A tyrosine on one of the target's helices stood out at this site, because all three CDR loops of the starting nanobody met it. The target was an anaerobic benzoate catabolism transcriptional regulator from Bacillota, possibly just one domain of it.

Here is the target: MEKYANDLKKLGNNIRLHRERAGLSQEALGFKADLHRTYISQLELGQRNPSYTTLCKLANALNVSIYNLIGK

And the starting nanobody: EVQLVESGGGLVQPGGSLRLSCAASGFTLRINGIIGWVRRAPGKGEELVARIISFVGMTSYADSVKGRFTISADISKNTAYLQMNSLRVEDTAVYYCAKSERIFPFSASDFDYWGQGTLVTVSS

Co-folded model of the target and the binder:
Amino acid sequence: MEKYANDLKKLGNNIRLHRERAGLSQEALGFKADLHRTYISQLELGQRNPSYTTLCKLANALNVSIYNLIGK
Amino acid sequence: EVQLVESGGGLVQPGGSLRLSCAASGFTLRINGIIGWVRRAPGKGEELVARIISFVGMTSYADSVKGRFTISADISKNTAYLQMNSLRVEDTAVYYCAKSERIFPFSASDFDYWGQGTLVTVSS
Repeated sequence: MEKYANDLKKLGNNIRLHRERAGLSQEALGFKADLHRTYISQLELGQRNPSYTTLCKLANALNVSIYNLIGK
Repeated sequence: EVQLVESGGGLVQPGGSLRLSCAASGFTLRINGIIGWVRRAPGKGEELVARIISFVGMTSYADSVKGRFTISADISKNTAYLQMNSLRVEDTAVYYCAKSERIFPFSASDFDYWGQGTLVTVSS
């Protein structure tokens, strides 16, 4: 469990980075991605393991590729 | 419909090698290839030994198999592989190919679709 927590933290950091670069609040990103603000907060903290479909919705809302969110 | 069909199990001596195959249908590894190999030994729980996120080329291994096992995918054949080298008696298990709807499966419970399993026996 702990050895995979790093992947979730990296994902969360990438989501936060791109959200802040886009000038969006967590609530605004939630509106664009059709996701609840609380879920976005949990994602950014590395506390949620999203589905592939959910990650696609986030990438689209942030106008980035899914590879920008998963990779280093 | 997602289907996973394993092959390549068998009897092998310690120090030997086997390659397991997992033919996938109902989805493509190019787009949604989040595949793991999970093993179950008699009297033990399930262990996620290897995972690949094929469309970004990311792999992960359990400490018990690092340096000995390699997970890979052939996108053109829609098939995942587990190359098992330097096999030990404790590697004896039924090996399952599994697919996750989660981006980062951490354990067997994170997998949604399972193959039938293939038996690997490592014995002198």

Numbering runs sequentially along each chain, without an antibody scheme. Nothing was measured in a lab: every structure and outcome came from computational prediction.

That tyrosine was Y52. The binder's CDR3 made backbone hydrogen bonds to it and to target N49 and P50, while reaching a hydrophobic surface that included L8, L11 and I70. Each mutant was built on the best design so far, which I'll call the reference.

## Mutant 1: positions 55 and 56

At a quick look, F to L at position 55 with V to L at position 56 seemed neutral for predicted binding. Binder L55 kept target Y52 and added I66 and Y67, while binder L56 gave up Y67. Hydrophobic contact was apparently just redistributed, and the starting design remained the reference.

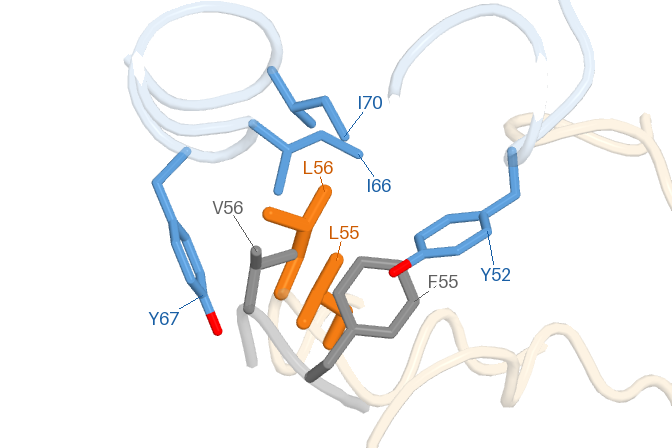
F to L at position 55 and V to L at position 56, old side chains gray and new orange, with target Y52, I66, Y67 and I70 in blue. Only one of the repeated predictions is pictured each time, with dashes for its possible hydrogen bonds; the text follows the consensus of the predictions, so the two can differ.

## Mutant 2: positions 103 and 105

With I to E at position 103 and P to L at position 105, the predicted interface was likely far worse than the reference's. The binder could no longer be placed reliably. Its I103 had rested against target Y52, L55 and I70, where burying a charge would presumably be costly.

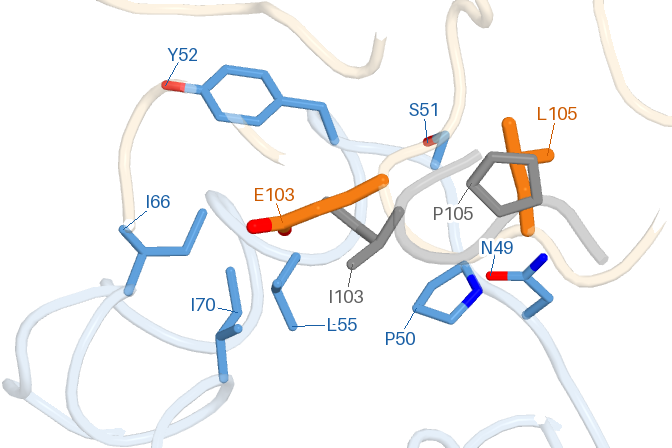
I to E at position 103 and P to L at position 105, overlaid on the earlier pose near target N49, Y52 and I70.

## Mutant 3: positions 51, 55 and 106

As I read it, R to S at position 51, F to L at position 55 and F to W at position 106 were together a gain for predicted binding. Binder position 51 lost its salt bridge to target D7. Position 55 moved from target Y52 to I66, Y67 and I70, natural partners for leucine, and the larger ring at 106 traded target Y4 and L8 for M1 and K3. I couldn't credit any one mutation, and all three entered the reference.

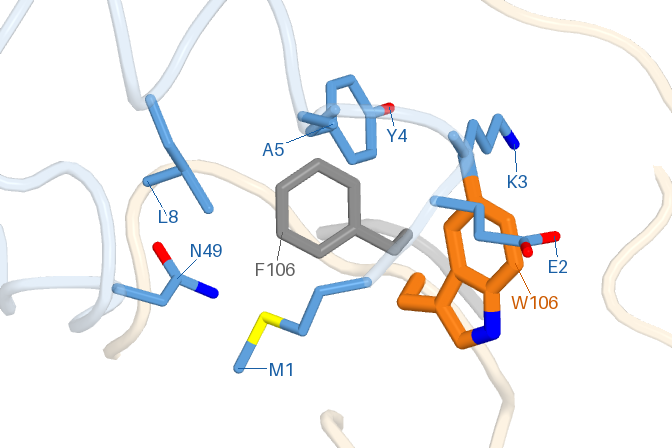
F to W at position 106, with target M1, K3, Y4 and L8.

## Mutant 4: positions 101 and 103

Set against the reference, E to F at position 101 with I to N at position 103 was far inferior in modelled binding. No dependable pose emerged. Both old residues had paired with the target's backbone, at Y52 and P50. Such bonds need no particular side chain, so I suspected that polar asparagine removed the packing that supported them.

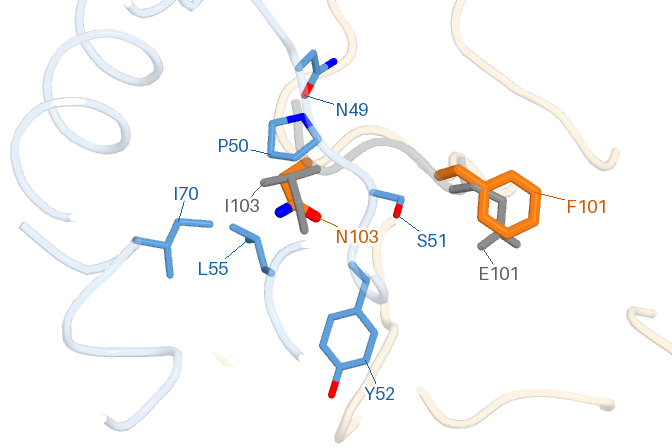
E to F at position 101 and I to N at position 103, overlaid on the earlier pose near target P50 and Y52.

## Mutant 5: positions 51 and 56

Owing to S to Y at position 51 and V to A at position 56, the modelled complex weakened greatly. Binder Y51 only grazed target D7, while binder A56 still reached I70 and added Y67. Elsewhere, binder L55, M58 and I103 each lost contact with part of the site, so perhaps the bulky tyrosine displaced its neighbours.

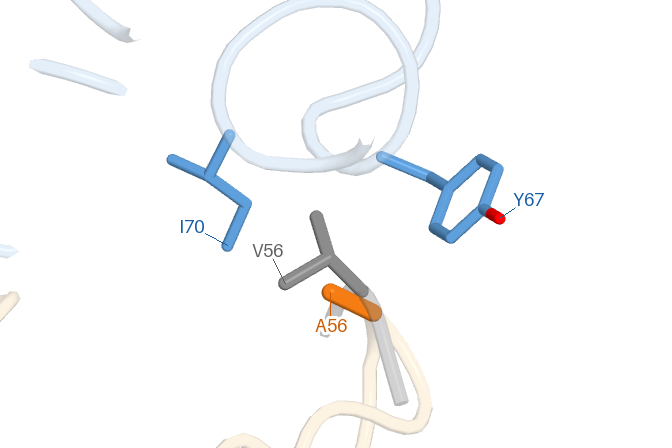
V to A at position 56 near target Y67 and I70, with the old binder overlaid on the new pose.

## Mutant 6: positions 31 and 51

Next came I to N at position 31 and S to R at position 51, and predicted affinity worsened. Binder N31 exchanged packing on target Y52 for a backbone hydrogen bond, and binder R51 bonded to target Y4 without recovering its salt bridge. Those gains may not have repaid binder M58 leaving target D7 and binder S60 switching from K3 to Y4.

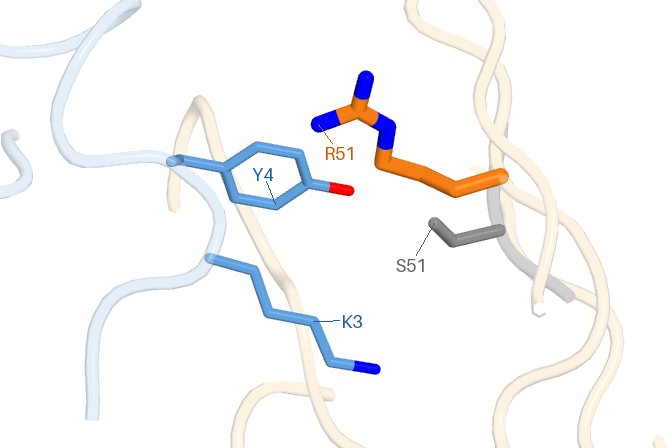
S to R at position 51, with target K3 and Y4.

## Mutant 7: positions 31 and 56

At first glance, I to N at position 31 with V to L at position 56 seemed to help predicted binding. The two positions kept their target partners, Y52 and I70, and binder R102 gained a hydrogen bond to the backbone of target N49. Leucine may have fitted I70 more snugly, though it had brought no evident gain in mutant 1. Both mutations were carried forward, and arginine now looked the likelier culprit in mutant 6.

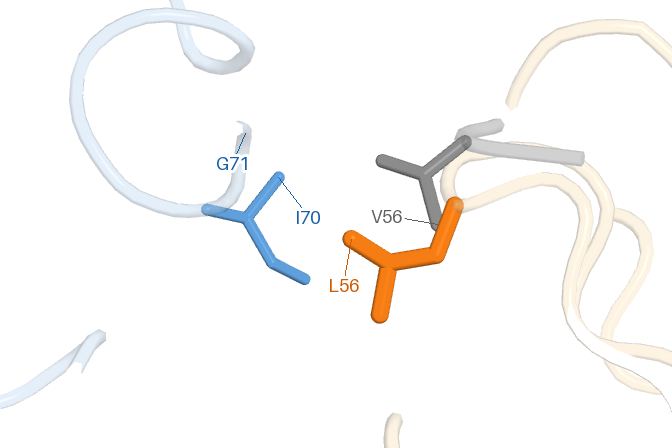
V to L at position 56, with target I70 and G71.

## Mutant 8: positions 31, 56 and 106

For N to P at position 31, L to V at position 56 and W to L at position 106, the computed interface was likely much poorer than the reference's. Binder W106 had spanned target M1 through Y4, whereas leucine covered only K3 and Y4. Positions 31 and 56 kept their partners, but CDR3 loosened at target N49, suggesting that the broad ring had helped seat the loop.

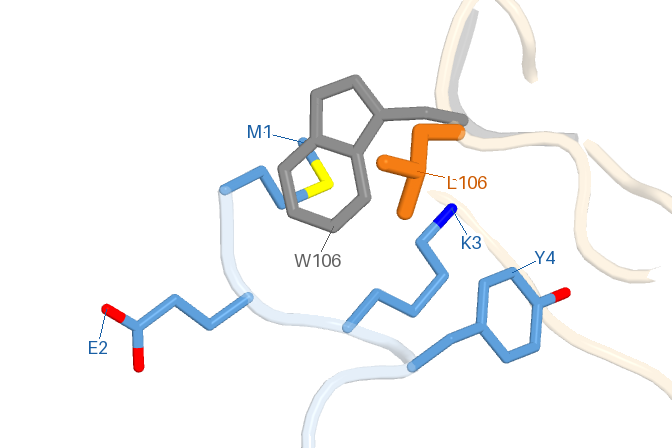
W to L at position 106, with target M1 through Y4.

## Mutant 9: positions 102 and 106

To my eye, R to G at position 102 with W to K at position 106 was a heavy loss for predicted binding. The binder's placement became uncertain. Its R102 had held target N49, and its W106 had covered the target's N-terminus. Glycine probably made the loop floppier, while lysine offered no flat face and put positive charge near target K3.

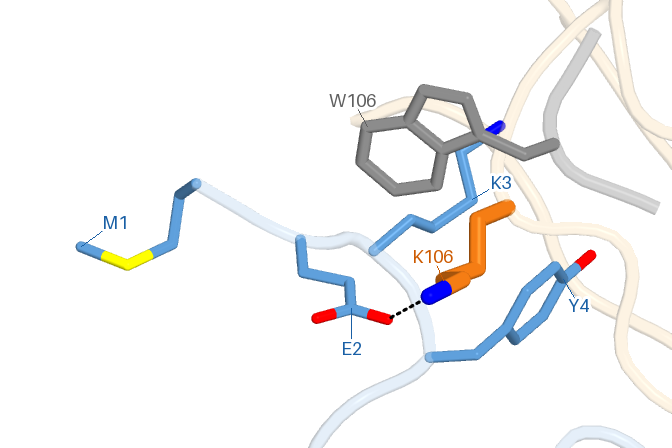
W to K at position 106, with target M1 through Y4.

## Mutant 10: positions 104, 105 and 106

Compared with the reference, F to S at position 104, P to L at position 105 and W to K at position 106 gave far inferior predicted binding. There was no trustworthy pose to inspect. Binder F104 had nestled among target Y4, D7, L8 and N49, a space serine could hardly fill, but the simultaneous loss of proline and tryptophan left the blame unresolved.

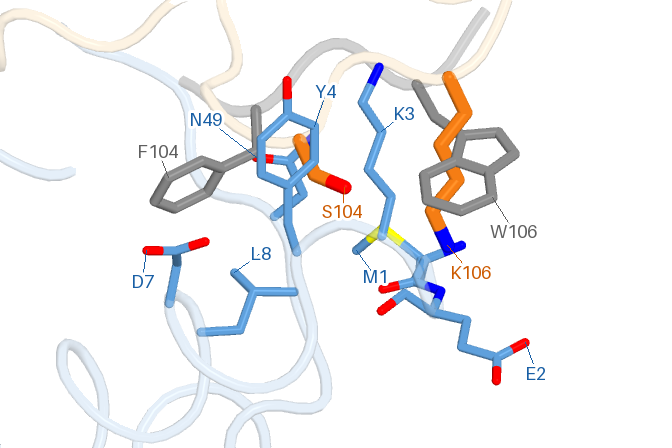
F to S at position 104 and W to K at position 106, overlaid on the earlier pose near target Y4, L8 and N49.

## Mutant 11: positions 102 and 105

Through R to H at position 102 and P to D at position 105, the predicted complex weakened sharply. Its geometry was again unreliable. Binder P105 had only brushed the target, so its role may have been to shape the loop, and histidine may have been too short to replace arginine's bond to target N49.

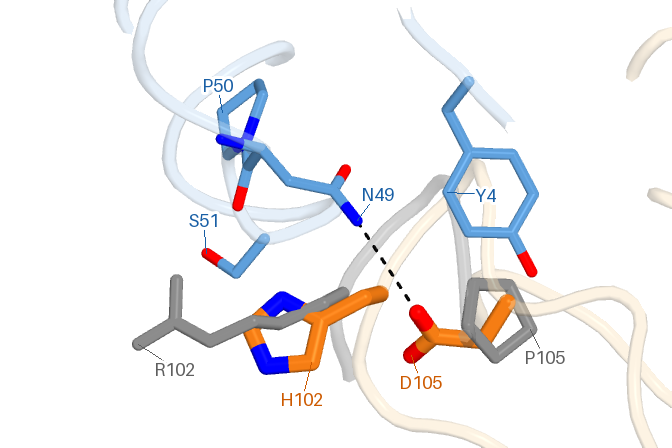
R to H at position 102 and P to D at position 105, with target Y4, N49, P50 and S51.

## Mutant 12: positions 31 and 110

Then came N to P at position 31 and D to L at position 110, and predicted affinity improved. Binder P31 stayed against target Y52, and position 110, previously without a steady partner, just skimmed target N49. CDR3 gained some packing on target Y4 and N49 but lost some on I70 and K3. The contacts offered no clear explanation, and both mutations joined the reference.

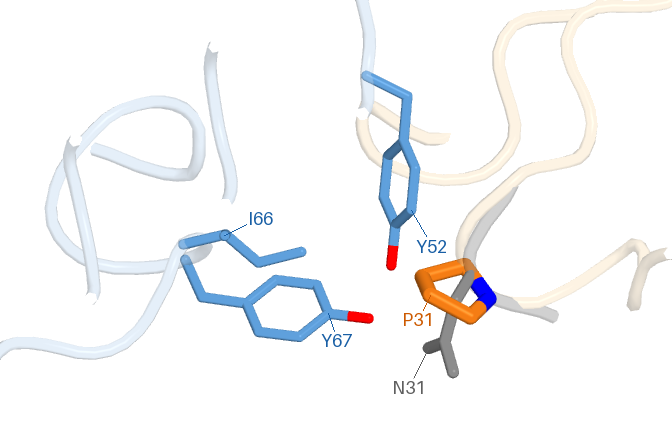
N to P at position 31, with target Y52, I66 and Y67.

## Mutant 13: positions 55 and 103

On a quick pass, L to V at position 55 with I to V at position 103 seemed to hurt predicted binding. Binder V55 kept only target I70, losing I66 and Y67. Binder V103 retained its backbone pairing with target P50 but left N49, S51 and Y52 for L55 and I70. Valine was hydrophobic but apparently too short at one or both positions.

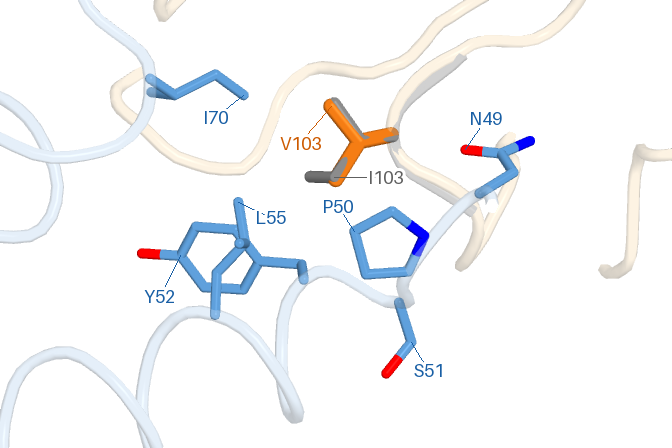
I to V at position 103, with target P50, Y52, L55 and I70.

## Mutant 14: positions 31, 55 and 105

With P to E at position 31, L to F at position 55 and P to V at position 105, the modelled interface was likely far worse than the reference's. The pose shifted, and these positions lost steady contact with target Y52, the patch around Y67, and Y4, respectively. Phenylalanine had been tolerated at the start, so I suspected the new charge or the loss of two stiffening prolines.

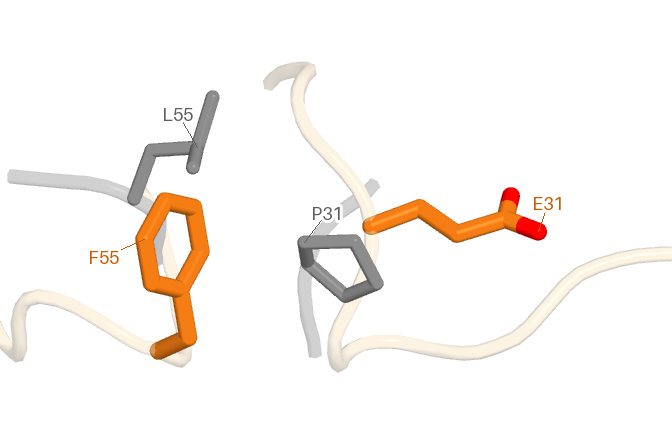
L to F at position 55 and P to E at position 31, with the old binder overlaid on the new pose and no target residue near enough to draw.

## Mutant 15: positions 32 and 55

The way I saw it, N to T at position 32 with L to Y at position 55 was a large loss for predicted binding. Binder T32 still met target Y52, and binder Y55 actually added Y52 and a backbone hydrogen bond to Y67. However, binder I53 and M58 came away from the target's Y4 and D7 region. Extra contact on one side may have cost the fit on the other.

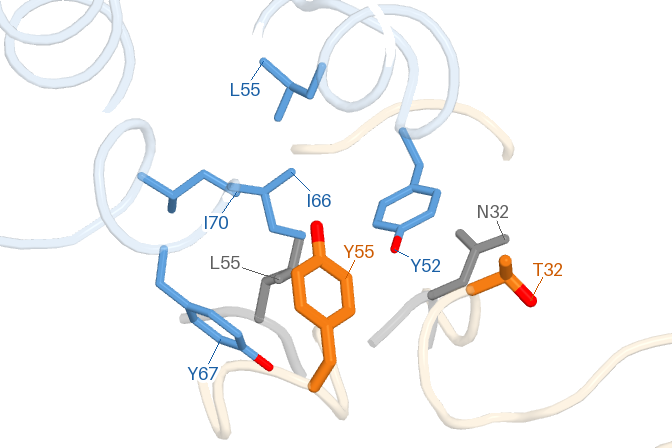
L to Y at position 55 and N to T at position 32, with target Y52, I66, Y67 and I70.

## Mutant 16: positions 103 and 104

Held up against the reference, I to L at position 103 with F to T at position 104 was far inferior in computed binding. The prediction settled on no convincing arrangement. The original pair had gripped target N49 through Y52 and reached Y4, D7 and L8. Losing the aromatic ring seemed the likelier cause, though leucine's different branching could also have mattered.

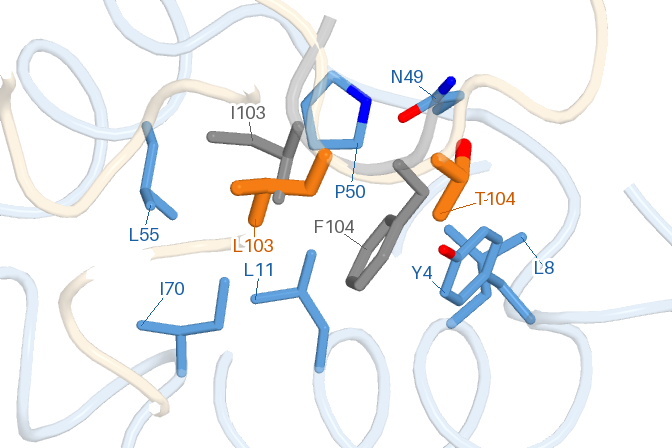
I to L at position 103 and F to T at position 104, overlaid on the earlier pose near target Y4, L8, N49 and P50.

## What the predictions favored

The best design overall was mutant 12, predicted to bind far better than the start: EVQLVESGGGLVQPGGSLRLSCAASGFTLRPNGIIGWVRRAPGKGEELVASIISLLGMTSYADSVKGRFTISADISKNTAYLQMNSLRVEDTAVYYCAKSERIFPWSASLFDYWGQGTLVTVSS

It carried the new residues P31, S51, L55, L56, W106 and L110.

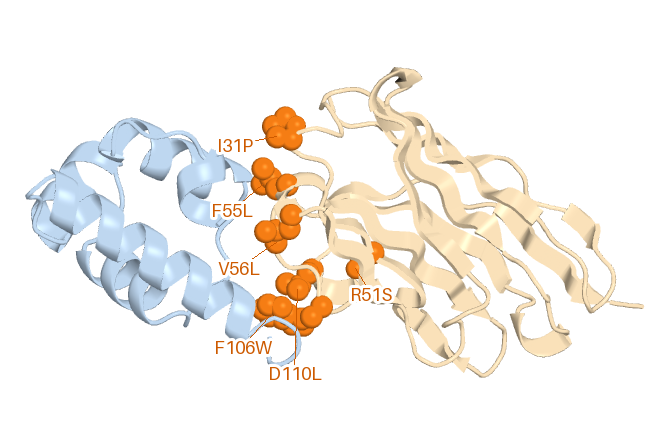
The final complex, target pale blue and binder pale orange, with side chains that differ from the start as orange spheres.

So what did this target want? The predictions favored a CDR3 whose backbone bonded to target N49, P50 and Y52, with isoleucine at 103, an aromatic ring at 104 and a broad tryptophan at 106 over the target's N-terminus, supported by R102 and P105. In CDR2 they favored leucines at 55 and 56 against the target patch of I66, Y67 and I70, with a small serine at 51. Binder P31 and N32 completed the site at target Y52.

They disfavored mutants with polar or charged residues at 103, 104 or 106, bulk at 51, valine or tyrosine at 55, or a replacement for R102 or P105. Because the mutations always came in groups, each of these single-position preferences remained an inference.